The target was a RICIN domain-containing protein from Pseudoalteromonas, possibly just one domain of it. The site comprised several strands and nearby loops, including stretches near both ends of the chain.

Target sequence: MSNNEYAISSQLSGLCMQIENASTSNGAKLEQWVCDHAKASQRFTLNSTGDDYFELKSSLSNKCVDIAGKLQTYGADIVQWQCYNGDNQRFQFIE

The binder was a nanobody that began as: DVQLQASGGGSVQAGGSLRLSCVASQNILTRVGKGWYRQVPGSQRERVALIVRGLIAYAGSVEGRFTISRDNAKNSIYLQMNNLKPEDSAVYYCRAHHLTWYWGQGTQVTVSS

Computed backbone of the complex, before any changes:
């Protein structure tokens, strides 16, 4: 695994984030799955985009993690999408 | 001002375990991004484990071996380090973002082969 890659898991479930079906397409959903750091679909790069923000990119597709539509507590529409430097693709360290 | 106190470092043989602790002087670890970083002399600090918005991110080099956790009642975060390797030797720092980034004092971890 590259030294700039991260595995991301839910505090609640302990499962790892992955791109569904190892897809490289825009709109492919992120899902939770049993952690397996051999899978490229579970590897992400984390890059600072300024002060309090960062972006996450799938190591498999080089696409950004994107919160599509309205953010919700569960079942949020989280997808990968071509990076466009927009607010739906920036994550803040503040809750 | 916010103070972060990291502790629990030490020397251990490869394959061993250590548990690091970081206590904040104010109740900031419940609401902001926080995590553990490490630095080898001559290198930049690197991210090891972060807690952000209910998600946990581990650097690939430690995934499966290290576990970050928090205890909001004690205003603390922890790093359980298992199956330690010589390349894990570094000064470990806790960090939290609250209006700006704050660093804890470092704690040395030395892993001998």
């Amino acid at each position: 695994m590259s030294n700039n890659e991260y595995a991301i898991s839910s505090q609640l479930s302990g499962l790892c984030m992955q791109i569904e079906n190892a897809s490289t397409s825009n709109g492919a959903k992120l899902e939770q799955w049993v952690c397996d750091h051999a899978k490229a679909s579970q590897r992400f790069t984390l890059n600072s985009t300024g002060d309090d923000y960062f972006e996450l990119k799938s190591s498999l597709s080089n696409k950004c993690v994107d919160i599509a539509g309205k953010l919700q507590t569960y079942g949020a529409d989280i997808v990968q999408w071509q990076c466009y430097n927009g607010d739906n693709q920036r994550f803040q360290f503040i809750e | 001002d916010v103070q972060l106190q990291a502790s629990g470092g030490g020397s251990v043989q490869a394959g061993g375990s250590l548990r690091l602790s970081c206590v904040a002087s104010q109740n900031i670890l419940t609401r902001v991004g926080k995590g553990w970083y490490r630095q080898v002399p001559g290198s930049q600090r690197e991210r090891v484990a972060l807690i952000v918005r209910g998600l946990i991110a581990y650097a690939g080099s430690v995934e499966g071996r290290f576990t970050i956790s928090r205890d909001n009642a004690k205003n603390s975060i922890y790093l359980q380090m298992n199956n330690l390797k010589p390349e894990d030797s570094a000064v470990y720092y806790c960090r939290a973002h609250h209006l700006t980034w704050y660093w804890g004092q470092g704690t040395q971890v030395t892993v001998s082969s």

Nothing here was measured: the structures were predicted, and each outcome reflects how a model rated the variant's interface. Numbering is sequential along each chain and follows no antibody scheme. Residues belong to the binder unless marked as the target's.

At the start, CDR2 and the adjoining framework ran alongside a target strand, with G54, I56, Y58 and G60 making backbone hydrogen bonds to target Q11, S9, A7 and E5, respectively. CDR1 paired with the target's C-terminal stretch.

The first variant carried G54→R, at the glycine paired with target Q11. Predicted binding was essentially unchanged. Arginine kept the backbone bond and added no contact, suggesting that its side chain had little to do there.

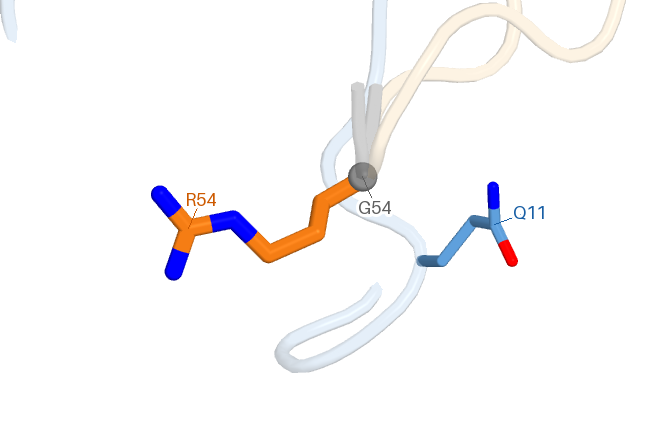
G54→R beside target Q11, with the old side chain in gray, the new one in orange and target residues in blue. Dashes in these pictures mark polar contacts in a single prediction; the discussion ignores those that don't recur across predictions.

L55→P replaced a CDR2 leucine that rested against target I8. The modelled interface deteriorated sharply, and the binder could not be placed reliably. Proline restricts the backbone and lacks an amide hydrogen, so it probably distorted the pairing strand.

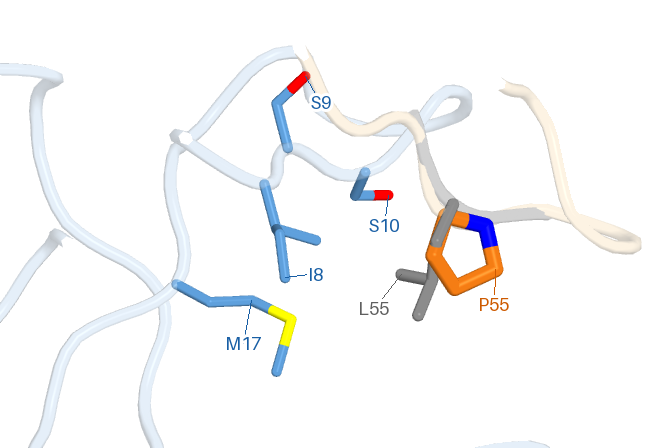
L55→P laid onto the earlier design's pose, with target I8, S9, S10 and M17.

G54→K put lysine opposite target Q11. The variant performed about as well in silico as the starting design. The backbone bond persisted, and the positive charge apparently found no partner.

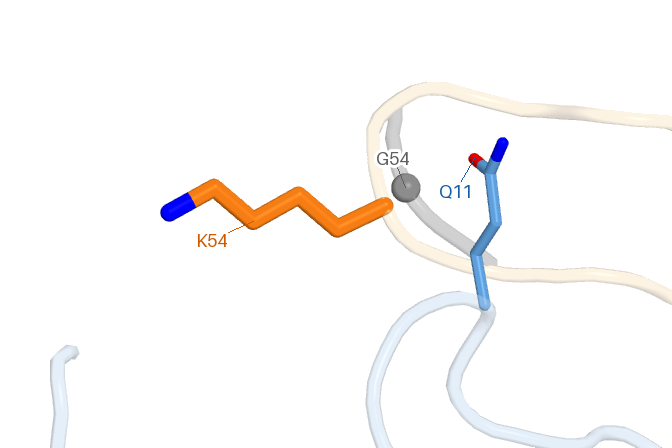
G54→K beside target Q11.

G33→E in CDR1 and G54→S changed glycines bonded to the backbones of target F93 and Q11. The pair was predicted to weaken binding, and no dependable pose emerged. Since position 54 had accepted larger residues, the glutamate was the likelier cause.

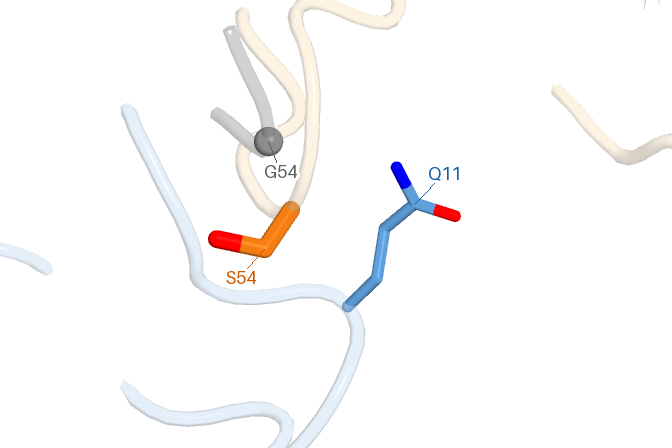
G54→S beside target Q11.

I56→T altered a residue that paired with target S9 and touched target Q11, while W101→V removed a CDR3 ring lying against target F93. This was a poorer predicted binder, with an uncertain placement. Both substitutions reduced nonpolar surface, and either could have been responsible.

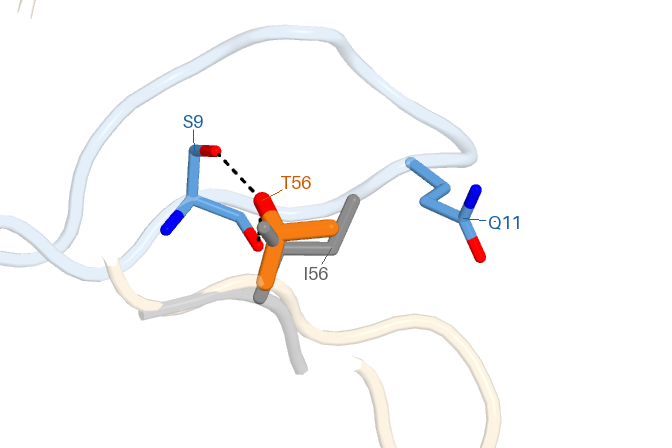
I56→T with target S9 and Q11.

G33→K changed only the glycine paired with target F93. It was predicted to destabilize the complex, and the binding mode became unclear. A long side chain may not have fitted where the two backbones met.

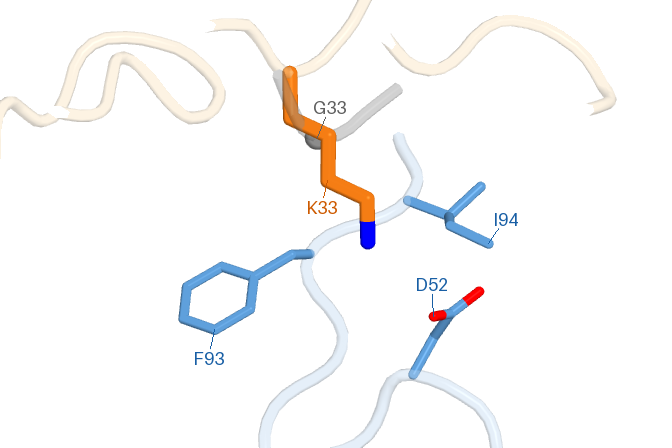
G33→K with target D52, F93 and I94.

R53→K and A59→F came together in CDR2. The arginine had hydrogen-bonded to target I94 and E95, and the alanine had touched target Y6. The variant underperformed badly in silico and gave no trustworthy pose. Lost arginine bonding or crowding by the new ring could have explained it.

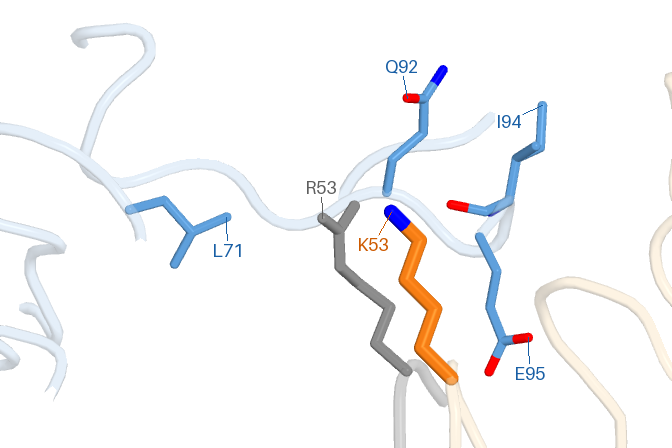
R53→K laid onto the earlier design's pose, with target L71, Q92, I94 and E95.

T30→R changed a CDR1 residue that grazed target E95, alongside G54→L opposite target Q11. The modelled interface was rated about the same. L54 kept the backbone bond, R30 made no lasting contact, and R53 lost its bond to target I94, which suggested that this bond was dispensable.

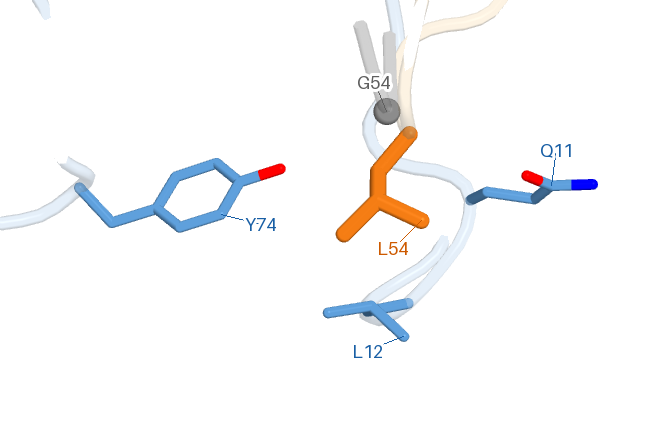
G54→L with target Q11, L12 and Y74.

R53→S shortened the residue bonded to target I94 and E95, and L55→I reshaped the one against target I8. Binding was predicted to weaken greatly, with no reliable placement. Serine's short reach or isoleucine's branching near the backbone may have been to blame.

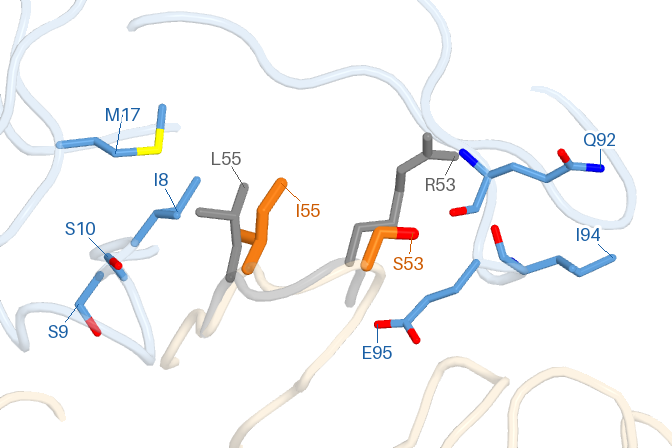
L55→I and R53→S laid onto the earlier design's pose, with target I8, S9, S10, M17, Q92, I94 and E95.

G54→D, opposite target Q11, was combined with R95→H at a CDR3 position without steady target contact. The modelled interface improved, making this the best design so far, and both substitutions were carried forward. D54 kept the backbone bond and reached target L12, while H95 made no steady contact. The added contact or the lower positive charge may have helped, but neither substitution was tested alone.

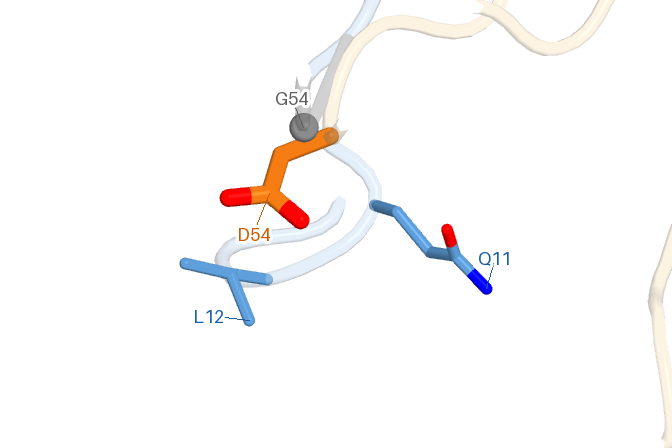
G54→D with target Q11 and L12.

On that background, T30→R was paired with I51→Y in CDR2. Both old residues had brushed target E95, and I51 also target Q11. Predicted binding held level. Y51 settled against target Q11 and R30 found no steady partner, so the closer contact brought no evident gain.

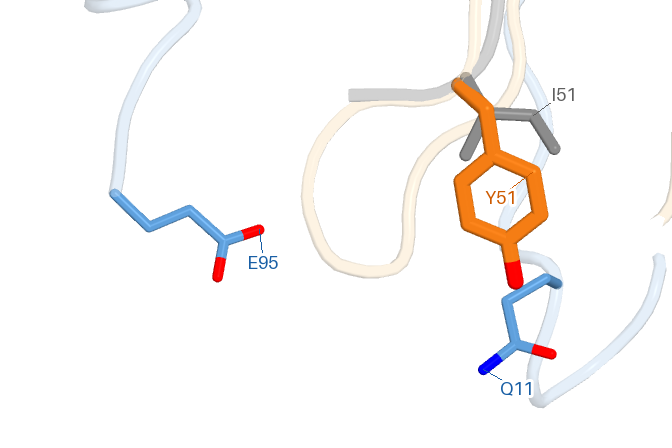
I51→Y with target Q11 and E95.

R53→K, beside target E95, came with H97→L in CDR3, where histidine had hydrogen-bonded to target D51 and D52 and touched target F93. The result was a poorer predicted binder. Lysine preserved the arginine's contacts, whereas leucine kept only the one with target F93, pointing to the lost histidine bonds as the likelier cause.

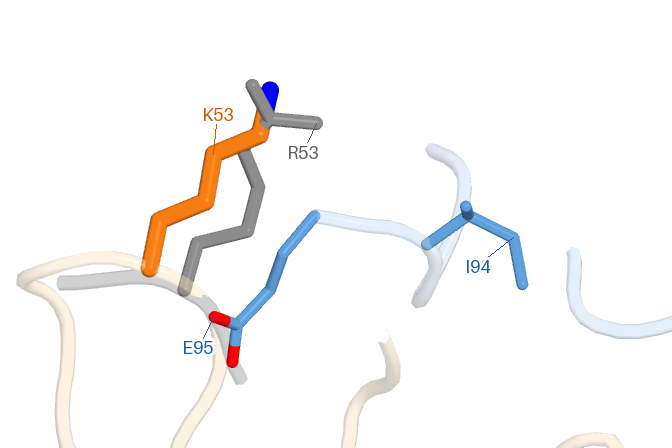
R53→K with target I94 and E95.

R31→T and G33→D changed the CDR1 residues paired with the backbones of target E95 and F93. They were predicted to destabilize the complex severely, leaving its geometry unresolved. This was consistent with limited room at position 33, although the threonine may have contributed.

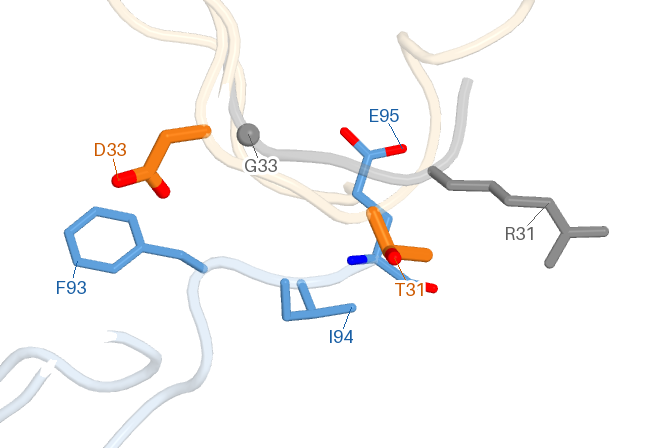
G33→D and R31→T laid onto the earlier design's pose, with target F93, I94 and E95.

Y58→I replaced the CDR2 tyrosine whose backbone paired with target A7. It outperformed the best design so far in silico and was kept. The backbone bond remained and framework E63 lost a hydrogen bond to target H37, so the contacts did not explain the gain. Isoleucine's preference for strands was one possibility.

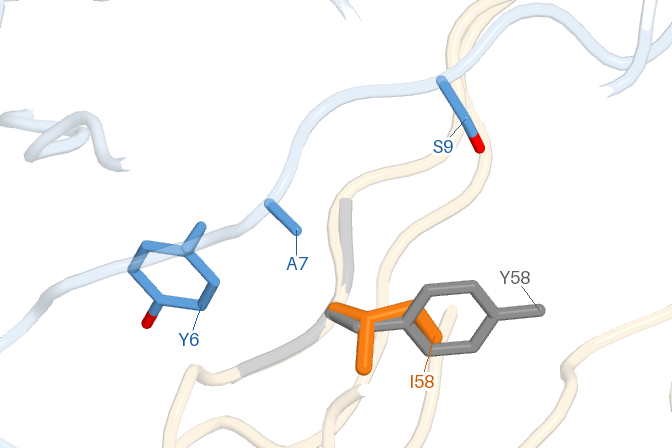
Y58→I with target Y6, A7 and S9.

V32→Q changed a CDR1 residue in light contact with target F93 and E95, and A57→F enlarged a CDR2 residue touching target Y6. There was little net change in predicted binding. Q32 met target I94 and F57 reached target I8, L56, L71 and F93, but K34 and R70 lost salt bridges to target E95, and R53 its backbone bond there. Gains and losses may have cancelled.

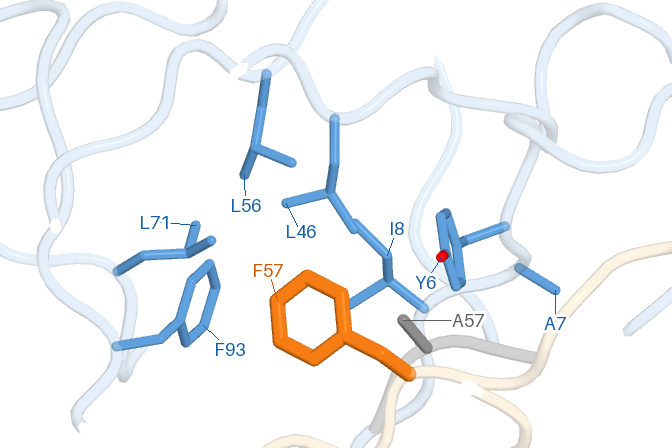
A57→F with target Y6, A7, I8, L46, L56, L71 and F93.

A57→F, at the contact with target Y6, was next joined by I56→F, at the residue meeting target S9 and Q11. The pair was predicted to strengthen binding and was carried forward. F56 kept the isoleucine's contacts, F57 nestled among target Y6, I8, L46 and L56, and E63 regained its bond to target H37, although the same links to target E95 were lost. Covering this hydrophobic patch plausibly helped, but the benefit appeared only with both phenylalanines present.

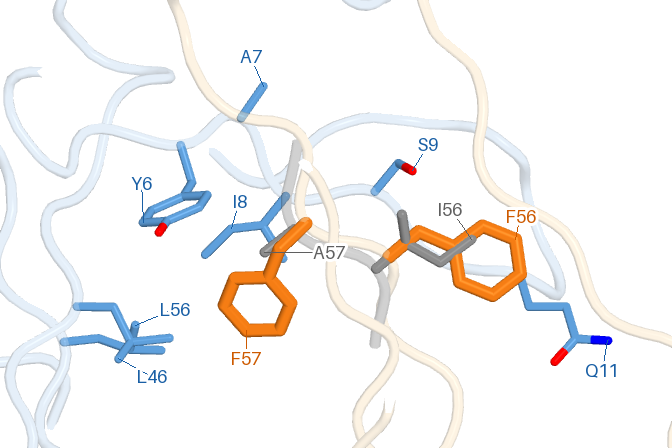
A57→F and I56→F with target Y6, A7, I8, S9, Q11, L46 and L56.

G33→S altered the glycine paired with target F93, and W101→P replaced a tryptophan that by then had no steady target contact. The modelled interface deteriorated. S33 touched target F93, but the backbone bonds from positions 31 and 33 disappeared, as did contacts of H97 with target F93 and H98 with target I94. Even serine may have been too large, or proline may have shifted CDR3.

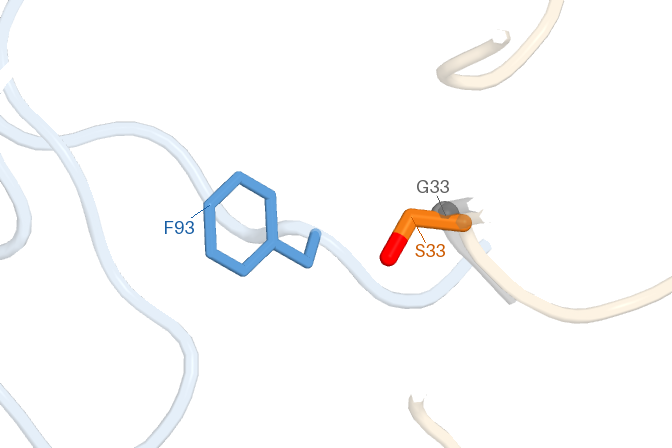
G33→S beside target F93.

L99→G and W101→P changed CDR3 residues that both lacked lasting target contacts. The variant underperformed in silico. G99 skimmed target D52 and I94, and L55 reached target M17, but H98 lost its contact with target I94. The substitutions probably altered the loop shape that positioned this histidine.

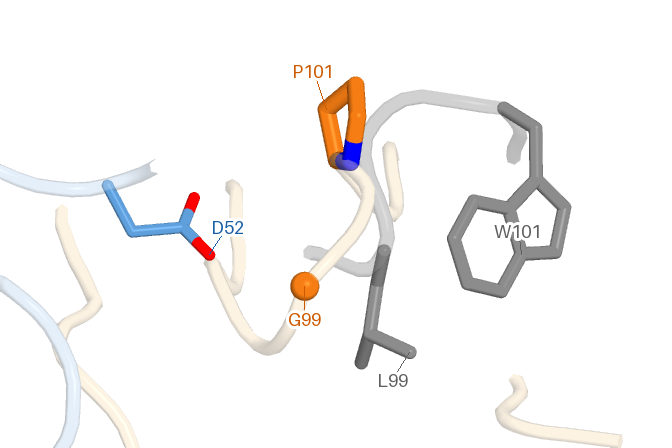
L99→G and W101→P near target D52, with the old binder laid onto the new pose.

R53→Q replaced an arginine lying against target Q72 and E95, and L55→M a leucine against target I8 and L71. Together they were predicted to weaken binding. Q53 retained only target E95, while M55 touched target I8, S9, S10 and M17 but left target L71. Either lost contact might have mattered more than methionine's wider reach.

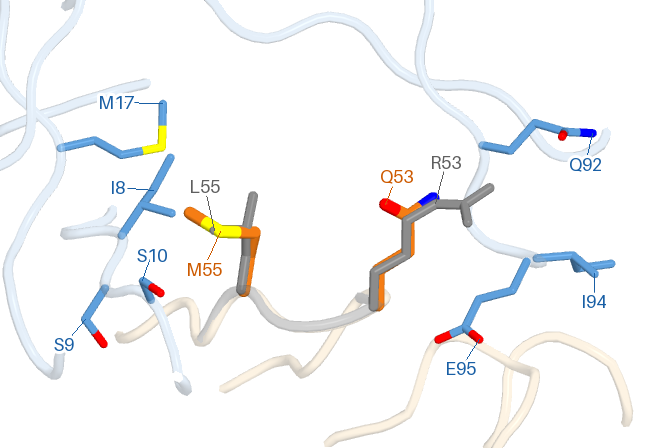
L55→M and R53→Q with target I8, S9, S10, M17, Q92, I94 and E95.

The best design overall carried G54→D, I56→F, A57→F, Y58→I and R95→H. It was a far better predicted binder than the start, with a confidently modelled interface.

Final sequence: DVQLQASGGGSVQAGGSLRLSCVASQNILTRVGKGWYRQVPGSQRERVALIVRDLFFIAGSVEGRFTISRDNAKNSIYLQMNNLKPEDSAVYYCHAHHLTWYWGQGTQVTVSS

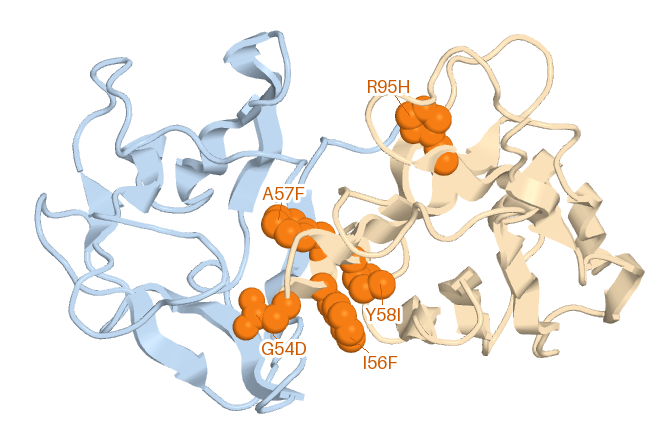
The final complex, with the target in pale blue, the binder in pale orange and side chains that differ from the start as orange spheres.

The predictions favored a binder built on backbone pairing: positions 54, 56, 58 and 60 along target E5 to Q11, and positions 31 and 33 against target E95 and F93. On that frame they preferred leucine at 55, isoleucine at 58, and phenylalanines together at 56 and 57, the latter covering the hydrophobic patch around target Y6 and I8. Position 54 accepted varied side chains, with aspartate favored in combination with H95. Arginine at 53 and histidines at 97 and 98 supplied contacts around target D52 and the C-terminal stretch, though none was tested alone. The predictions argued against replacing glycine at 33 or placing proline at 55 and, less certainly because the substitutions came in pairs, against replacing R53, H97 or W101.